# Tuning a nanobody against a Sphingomonas phosphatase-domain protein

A tryptophan near the target's C-terminus stood out at this site, surrounded by nanobody residues from CDR1, CDR2 and the framework. The target was a Sphingomonas protein containing a tyrosine-specific protein phosphatase domain. All structures and effects here were computed, so they are plausible predictions that no measurement has checked.

Target sequence: MFEVRIENAPAALRLMEEGWPTCIISLVGDDLRFDLPQFGPKHFIARFHDVEATLPGYVPPSGDMLRAALKHAANLNDGDRLLVHCHAGKSRSPAMVIGILISAGLSASEAMSRVKALRPFVIPNRLMISILDDLLGQGGELVRVVEDHYKSLPAEAALPNRGGWNL

Starting nanobody: EVQLVESGGGLVQPGGSLRLSCAASGRTSSVYLVGWFRQAPGKGRELVASIDLGEGSTYYPDSVEGRFTISRDNAKRMVYLQMNSLRAEDTAVYYCAAGDFLVPSDDYDYWGQGTQVTVSS

Predicted starting complex, target first:
């Protein structure tokens, strides 16, 4: 199985500059503070925001975007190193990696478990999960697996800054 | 609405140290990522340190790695930047910036006013 990393944008930029990834997927809006260097054909960029419905001023994920990302990560082998990132590294990028792992042959449960092992805290974007469920022919199983993950989180851990500034 | 206030800037000799503080107030419960940026005259703002408030993980570019340390005190809603072995090229206005997870923007959503750091021989 290829190696996978899920990172926030600053950490991902460091890895790209060091030459670690053989395949890169960036999931960021046009308003990202940092300019993303383009690393040639190995680097796919999809421009959308971390929203779970249509919201004025923001671009939601679409089936076309996610299908293209799945295609970009198709045919990864044991020597490959996949980097997927968004800004926070907690929502869009975990959801995308779940989809990529299912496309590579894992069950929805196995993909969710793998992503949980990669990051200490993940809250996969639910709109992306719904779209990926449809694209990957999961019949609602991916949605259920991710909802079970959300139900397993302590109430305070449902906040994206778990253990951060609570008021 | 979140307010960020930087403090601790000043004039320091090369090789010296300075500690910047960022105090947050307001509705901070969904703030997840804090960065220190600096802006030298005629240049853009560059990230020099980042911390994830929940996980505690940090990031530094090569230009400051080993010299700058970001840290947090979540109970006080504070983030700090310890700057050691300062050089003339570290002279800049330093800004604290915060990302709010509930704002879908991929920019930093809140910025402080900045604090001047001058490293002068």
């Amino acid at each position: 199985m290829f190696e996978v990393r899920i990172e926030n944008a600053p950490a991902a930029l460091r890895l790209m500059e060091e030459g670690w990834p053989t395949c890169i997927i960036s999931l960021v809006g046009d308003d990202l503070r940092f300019d993303l260097p383009q690393f040639g054909p190995k680097h796919f960029i999809a421009r959308f925001h971390d929203v779970e419905a249509t919201l004025p001023g923001y671009v939601p994920p679409s089936g076309d975007m996610l299908r293209a990302a799945l295609k970009h990560a198709a045919n990864l082998n044991d020597g490959d190193r996949l980097l997927v990132h968004c800004h926070a590294g907690k929502s869009r990028s975990p959801a995308m990696v779940i989809g990529i792992l299912i496309s590579a042959g894992l069950s929805a449960s196995e993909a969710m478990s793998r992503v949980k092992a990669l990051r200490p805290f993940v809250i996969p974007n639910r709109l992306m999960i719904s779209i990926l469920d449809d694209l990957l022919g999961q019949g609602g199983e991916l949605v259920r697996v991710v909802e079970d993950h959300y139900k397993s989180l302590p109430a305070e851990a449902a906040l994206p800054n778990r253990g951060g500034w609570n008021l | 609405e979140v307010q960020l206030v930087e403090s601790g800037g000043g004039l320091v000799q090369p090789g010296g140290s300075l500690r910047l503080s960022c105090a947050a107030s307001g509705r901070t419960s969904s703030v997840y990522l804090v960065g220190w940026f600096r802006q030298a005259p005629g240049k853009g703002r560059e990230l020099v340190a980042s911390i994830d408030l929940g996980e505690g993980s940090t990031y530094y570019p090569d230009s400051v790695e080993g010299r700058f340390t970001i840290s947090r005190d979540n109970a006080k809603r504070m983030v700090y930047l310890q700057m050691n072995s300062l050089r003339a090229e570290d002279t800049a206005v330093y800004y604290c910036a915060a990302g709010d997870f509930l704002v879908p923007s991929d920019d930093y959503d809140y910025w402080g006013q900045g604090t001047q750091v001058t490293v002068s021989s």

Numbering is sequential along each chain, with no antibody scheme. Each design carried one mutation in the parent, meaning the best nanobody so far.

## The loops facing the target's tail and nearby surfaces

The first design was Gly54→Asp in CDR2, where the glycine had only grazed target Asn161 and Gly164. Predicted binding was essentially unchanged, so the parent stayed. The aspartate formed a salt bridge with target Lys90, but small packing losses elsewhere may have offset it.

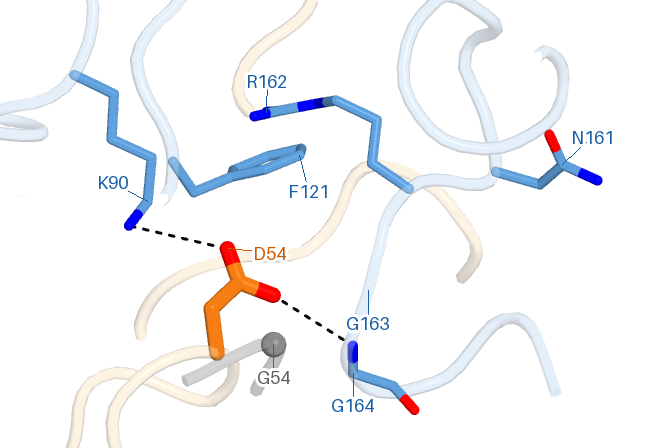
Gly54→Asp near target Lys90, Asn161 and Gly164, with the old residue in gray, the new in orange and the target in blue. Each close-up shows one of several predicted models, with close polar atoms joined by dashes; the text goes by what most predictions agree on, which may be fewer bonds.

Gly54→Tyr put an aromatic ring at the same lightly engaged position. It was expected to reduce affinity sharply, and no reliable binding pose emerged. The ring may have been too large to fit beside the backbone of the target's tail.

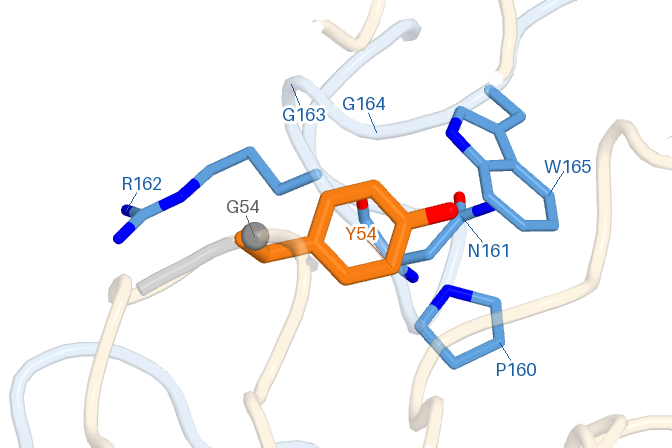
Gly54→Tyr overlaid on the parent's pose, beside target Pro160 through Trp165.

In CDR3, Val103→Thr changed a residue that just brushed target Tyr58. Predicted binding was greatly reduced, and the nanobody's placement became uncertain. So slight a contact does not explain why exchanging a methyl for a hydroxyl cost so much.

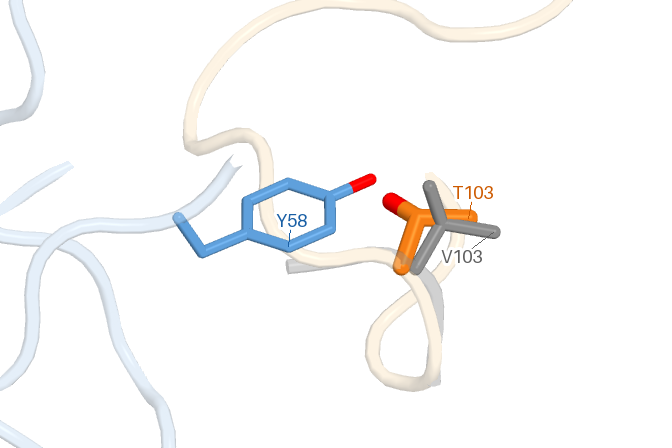
Val103→Thr overlaid on the parent's pose, beside target Tyr58.

Leu53→Trp enlarged a CDR2 residue that rested against target Trp165. This was expected to hurt badly, and the complex could not be modelled with confidence. Leucine probably suited the crowded space around the target's indole, leaving little room for a second one.

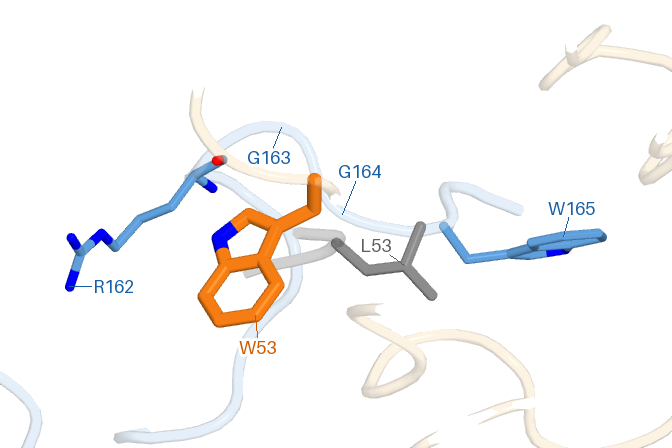
Leu53→Trp beside target Arg162 through Trp165.

Tyr32→Arg replaced a CDR1 residue that hydrogen-bonded to target His87 and touched target Ala88 and Asn161. Predicted binding fell steeply, with no dependable pose. Losing the ring while bringing positive charge near target Lys90 was a plausible cause.

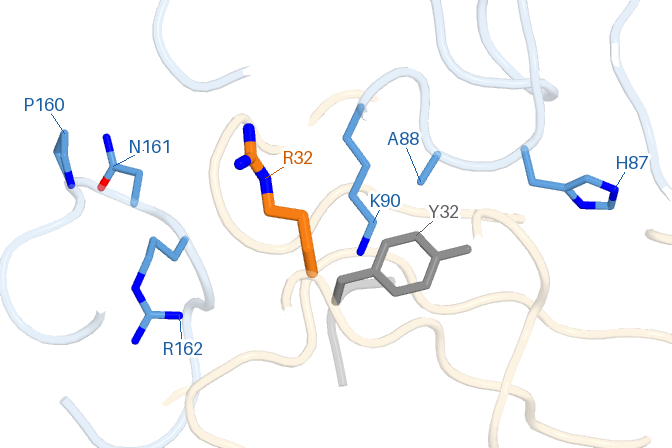
Tyr32→Arg among target His87, Ala88, Lys90 and Asn161.

Tyr59→Gln altered the CDR2 residue lying against target Pro10 and Arg14. It was expected to reduce affinity greatly, and the binding mode was left unresolved. A flexible amide probably could not replace the broad face that tyrosine offered this helix.

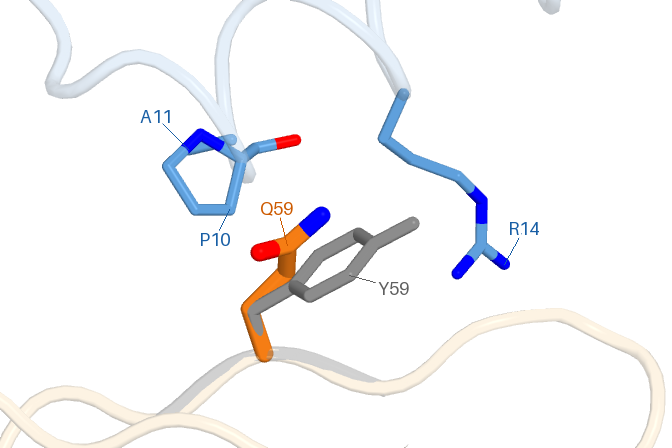
Tyr59→Gln overlaid on the parent's pose, near target Pro10 and Arg14.

Back in CDR1, Thr28→Phe changed another neighbor of target Trp165. Predicted binding stayed about level, and the mutation was not kept. The phenylalanine lay against target Leu167, and their backbones shared a hydrogen bond, apparently trading one contact with the tail for another.

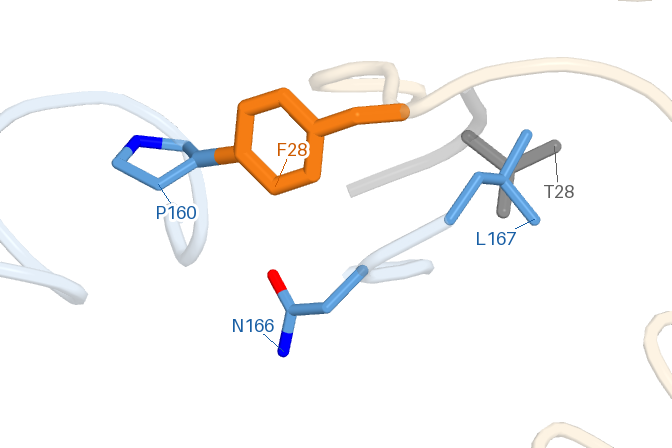
Thr28→Phe near target Asn166 and Leu167, with the parent overlaid on the new pose.

Gly26→Leu added a side chain where CDR1 made only glancing contact with target Leu167. It was expected to hurt severely and gave no convincing pose. The contacts offer no explanation, though the loop may have needed a backbone conformation that favors glycine.

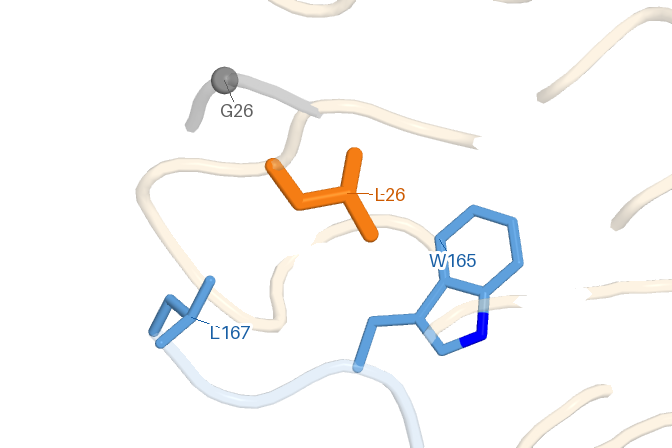
Gly26→Leu overlaid on the parent's pose, near target Trp165 and Leu167.

Gly54→Lys returned to the CDR2 glycine bordering target Asn161 and Gly164. Predicted binding was much reduced, without a trustworthy pose. Since aspartate was tolerated and tyrosine was not, this position probably had room only for short side chains, and repulsion from target Lys90 may have added to the cost.

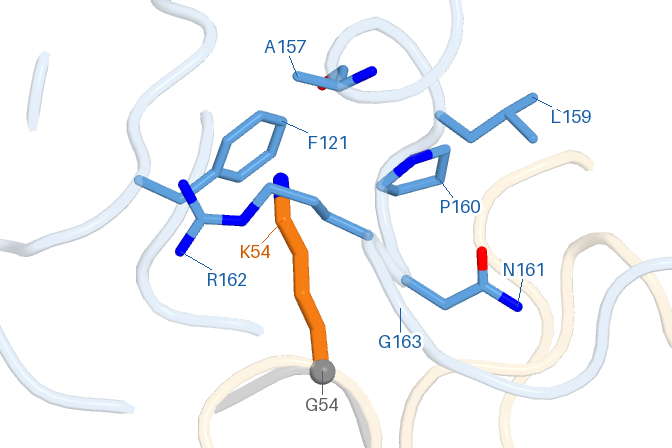
Gly54→Lys overlaid on the parent's pose, near target Phe121, Pro160 and Asn161.

## CDR3 around target His87 and Asp31

Gly99→Asp, still on the starting sequence, changed a CDR3 residue with no consistent target contact. It was expected to enhance affinity, and this design became the parent. The aspartate lay against target His87 and hydrogen-bonded to it, a natural pairing of carboxylate and imidazole that probably drove the gain. Its neighbors adjusted too: binder Tyr32 left target His87 and Ala88 for Lys90, while binder Leu33 gained contact with target Asn8 and His87.

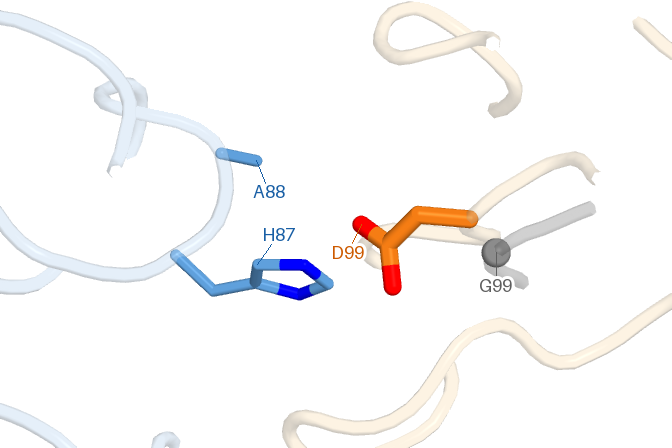
Gly99→Asp beside target His87 and Ala88.

Tyr108→Lys replaced a ring that, in this parent, sat against target Phe34 and His87. Predicted binding dropped heavily, and no pose was credible. Lysine likely lost the aromatic packing and placed an unwelcome charge near target Arg33.

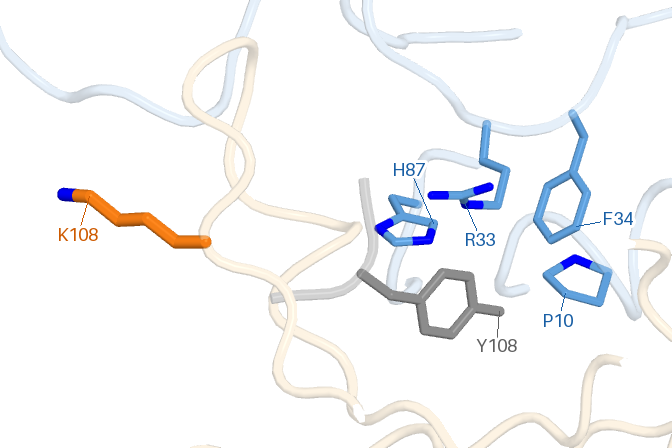
Tyr108→Lys overlaid on the parent's pose, near target Arg33, Phe34 and His87.

Ser105→Asp changed a hydrogen-bond partner of target Asp31. Predicted binding was about the same, so serine stayed. The hydrogen bond gave way to two neighboring negative charges, whose small effect suggested that solvent screened them.

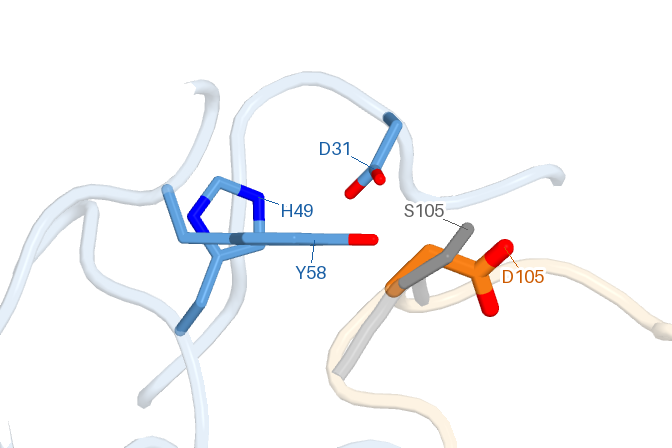
Ser105→Asp near target Asp31, His49 and Tyr58.

Phe101→Leu trimmed a side chain that touched target Phe121 and Ile123. Predicted binding was improved, and the mutation was carried forward alongside Gly99→Asp. The leucine leaned on target Lys90 instead. A smaller hydrophobic group may have fitted more easily, although the contacts alone do not explain the gain.

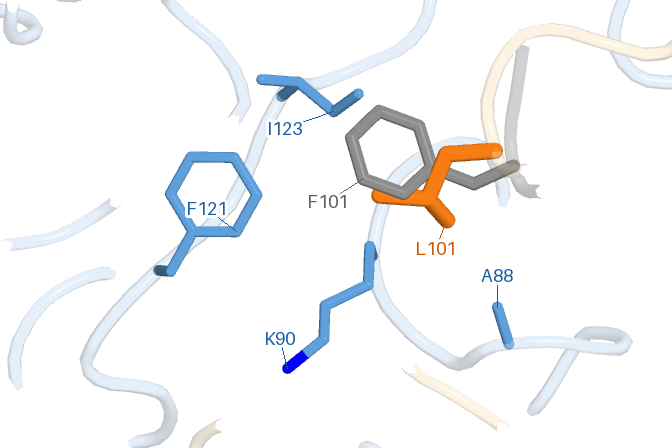
Phe101→Leu among target Lys90, Phe121 and Ile123.

Asp106→His changed a residue that formed a salt bridge with target Arg92 and hydrogen-bonded to the backbone of target Gly29, while also touching target Asp31, Leu32 and His87. It was expected to reduce affinity drastically, and the nanobody could not be placed reliably. The larger, mostly neutral histidine presumably could not stand in for the carboxylate.

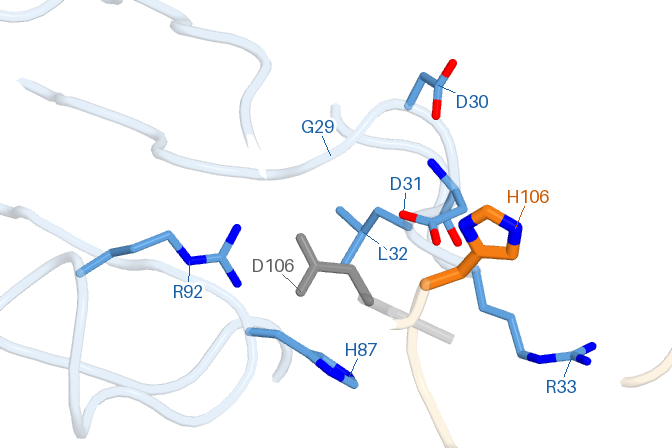
Asp106→His overlaid on the parent's pose, near target Gly29, Asp31 and Arg92.

## Across the interface, from CDR1 to CDR3

Ser29→Ile altered a CDR1 residue that by then rested on target Leu167. Predicted binding hardly moved, and the parent was retained. Isoleucine contacted target Asn161 instead, in what looked like an even exchange along the tail.

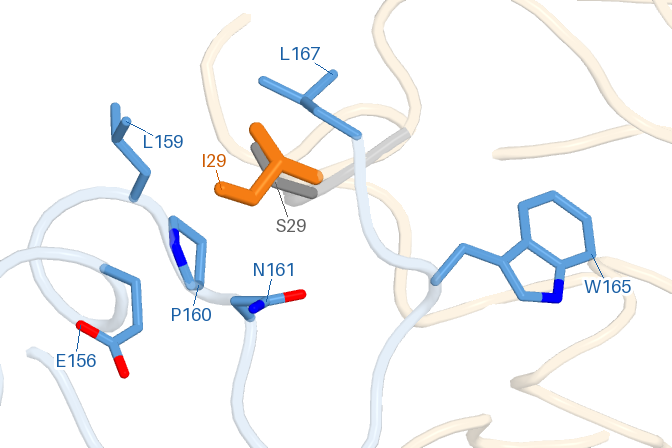
Ser29→Ile near target Asn161, Trp165 and Leu167.

Pro104→Asp replaced the CDR3 proline nestled against target Val51 and Tyr58. This was expected to hurt a great deal. Aspartate still touched both, but binder Asp106 lost contact with target His87. A charge probably suited this nonpolar patch poorly, and the loop may also have missed proline's rigidity.

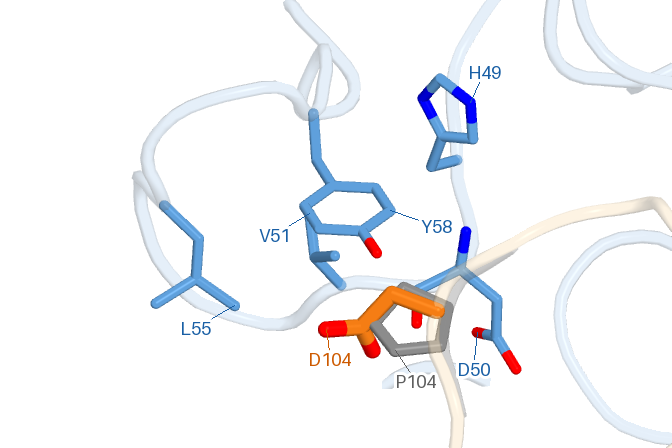
Pro104→Asp beside target Val51 and Tyr58.

Tyr59→Val revisited the CDR2 ring covering target Pro10 and Arg14. Predicted binding was strongly reduced. The pose shifted, with valine touching target Pro10, Leu13 and Phe34, while binder Tyr32 lost target Lys90 and Phe121. Together with the glutamine result, this suggested that the ring's size and shape helped seat the nanobody.

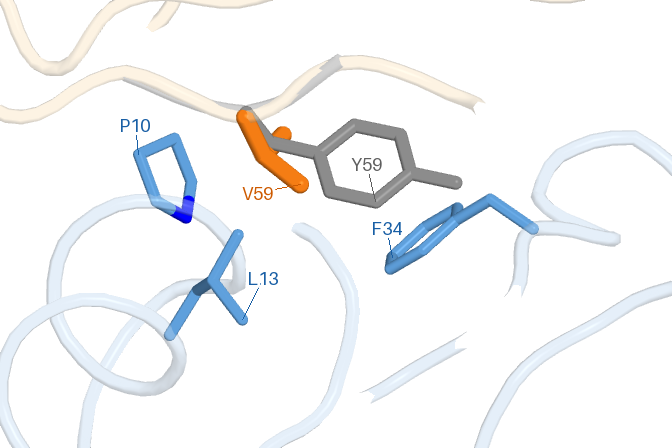
Tyr59→Val near target Pro10, Leu13 and Phe34, with the parent overlaid on the new pose.

Asp106→Val put a nonpolar group in place of the carboxylate linked to target Arg92 and Gly29. It was expected to reduce affinity by a wide margin, and no clear pose was found. As with histidine, the likely cause was the loss of a compact negative group able to serve both partners.

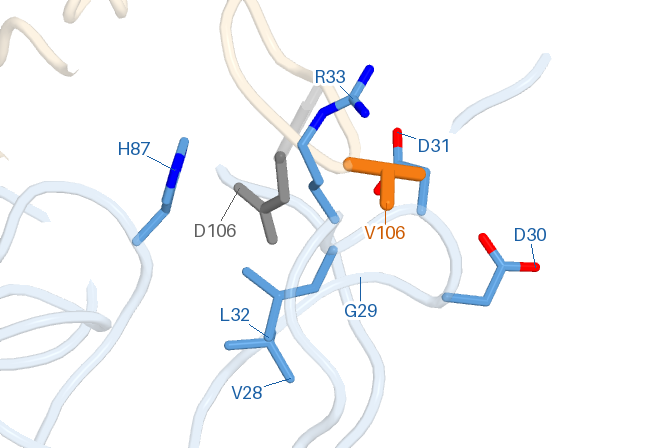
Asp106→Val overlaid on the parent's pose, near target Gly29, Asp31 and His87.

## The whole interface

The best design was Gly99→Asp + Phe101→Leu. Its predicted binding was greatly improved over the start, and its interface was modelled with confidence.

Final nanobody: EVQLVESGGGLVQPGGSLRLSCAASGRTSSVYLVGWFRQAPGKGRELVASIDLGEGSTYYPDSVEGRFTISRDNAKRMVYLQMNSLRAEDTAVYYCAADDLLVPSDDYDYWGQGTQVTVSS

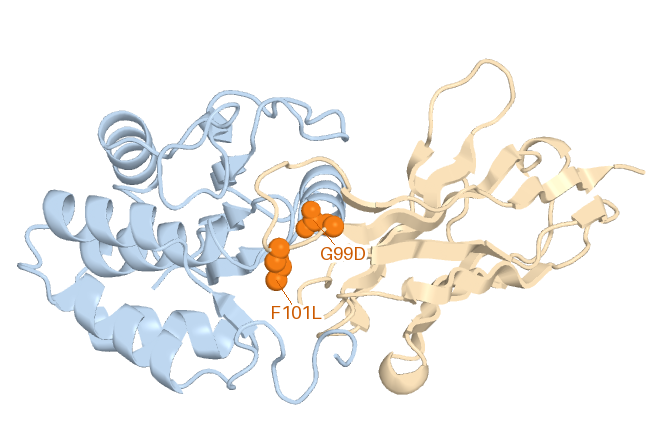
The final complex, with the target in pale blue, the nanobody in pale orange and the mutated side chains as orange spheres.

In CDR3, the predictions favored aspartates with specific partners: binder Asp99 for target His87, and binder Asp106 for target Arg92 and the Gly29 backbone. They preferred leucine over phenylalanine at binder position 101, and proline at 104 against target Val51 and Tyr58. Aromatic rings were favored at binder Tyr32, Tyr59 and Tyr108. Target Trp165 stayed surrounded by modest hydrophobic side chains, including binder Val31, Val34, Leu53 and Val79, though of these only Leu53 was varied.

Binder positions 28, 29 and 105 each accepted a substitution without predicted gain, as did 54 with aspartate. The predictions argued against large side chains at binder positions 26 and 54, tryptophan at 53, threonine at 103, aspartate at 104, positive charge at 32, 54 or 108, and giving up the carboxylate at 106.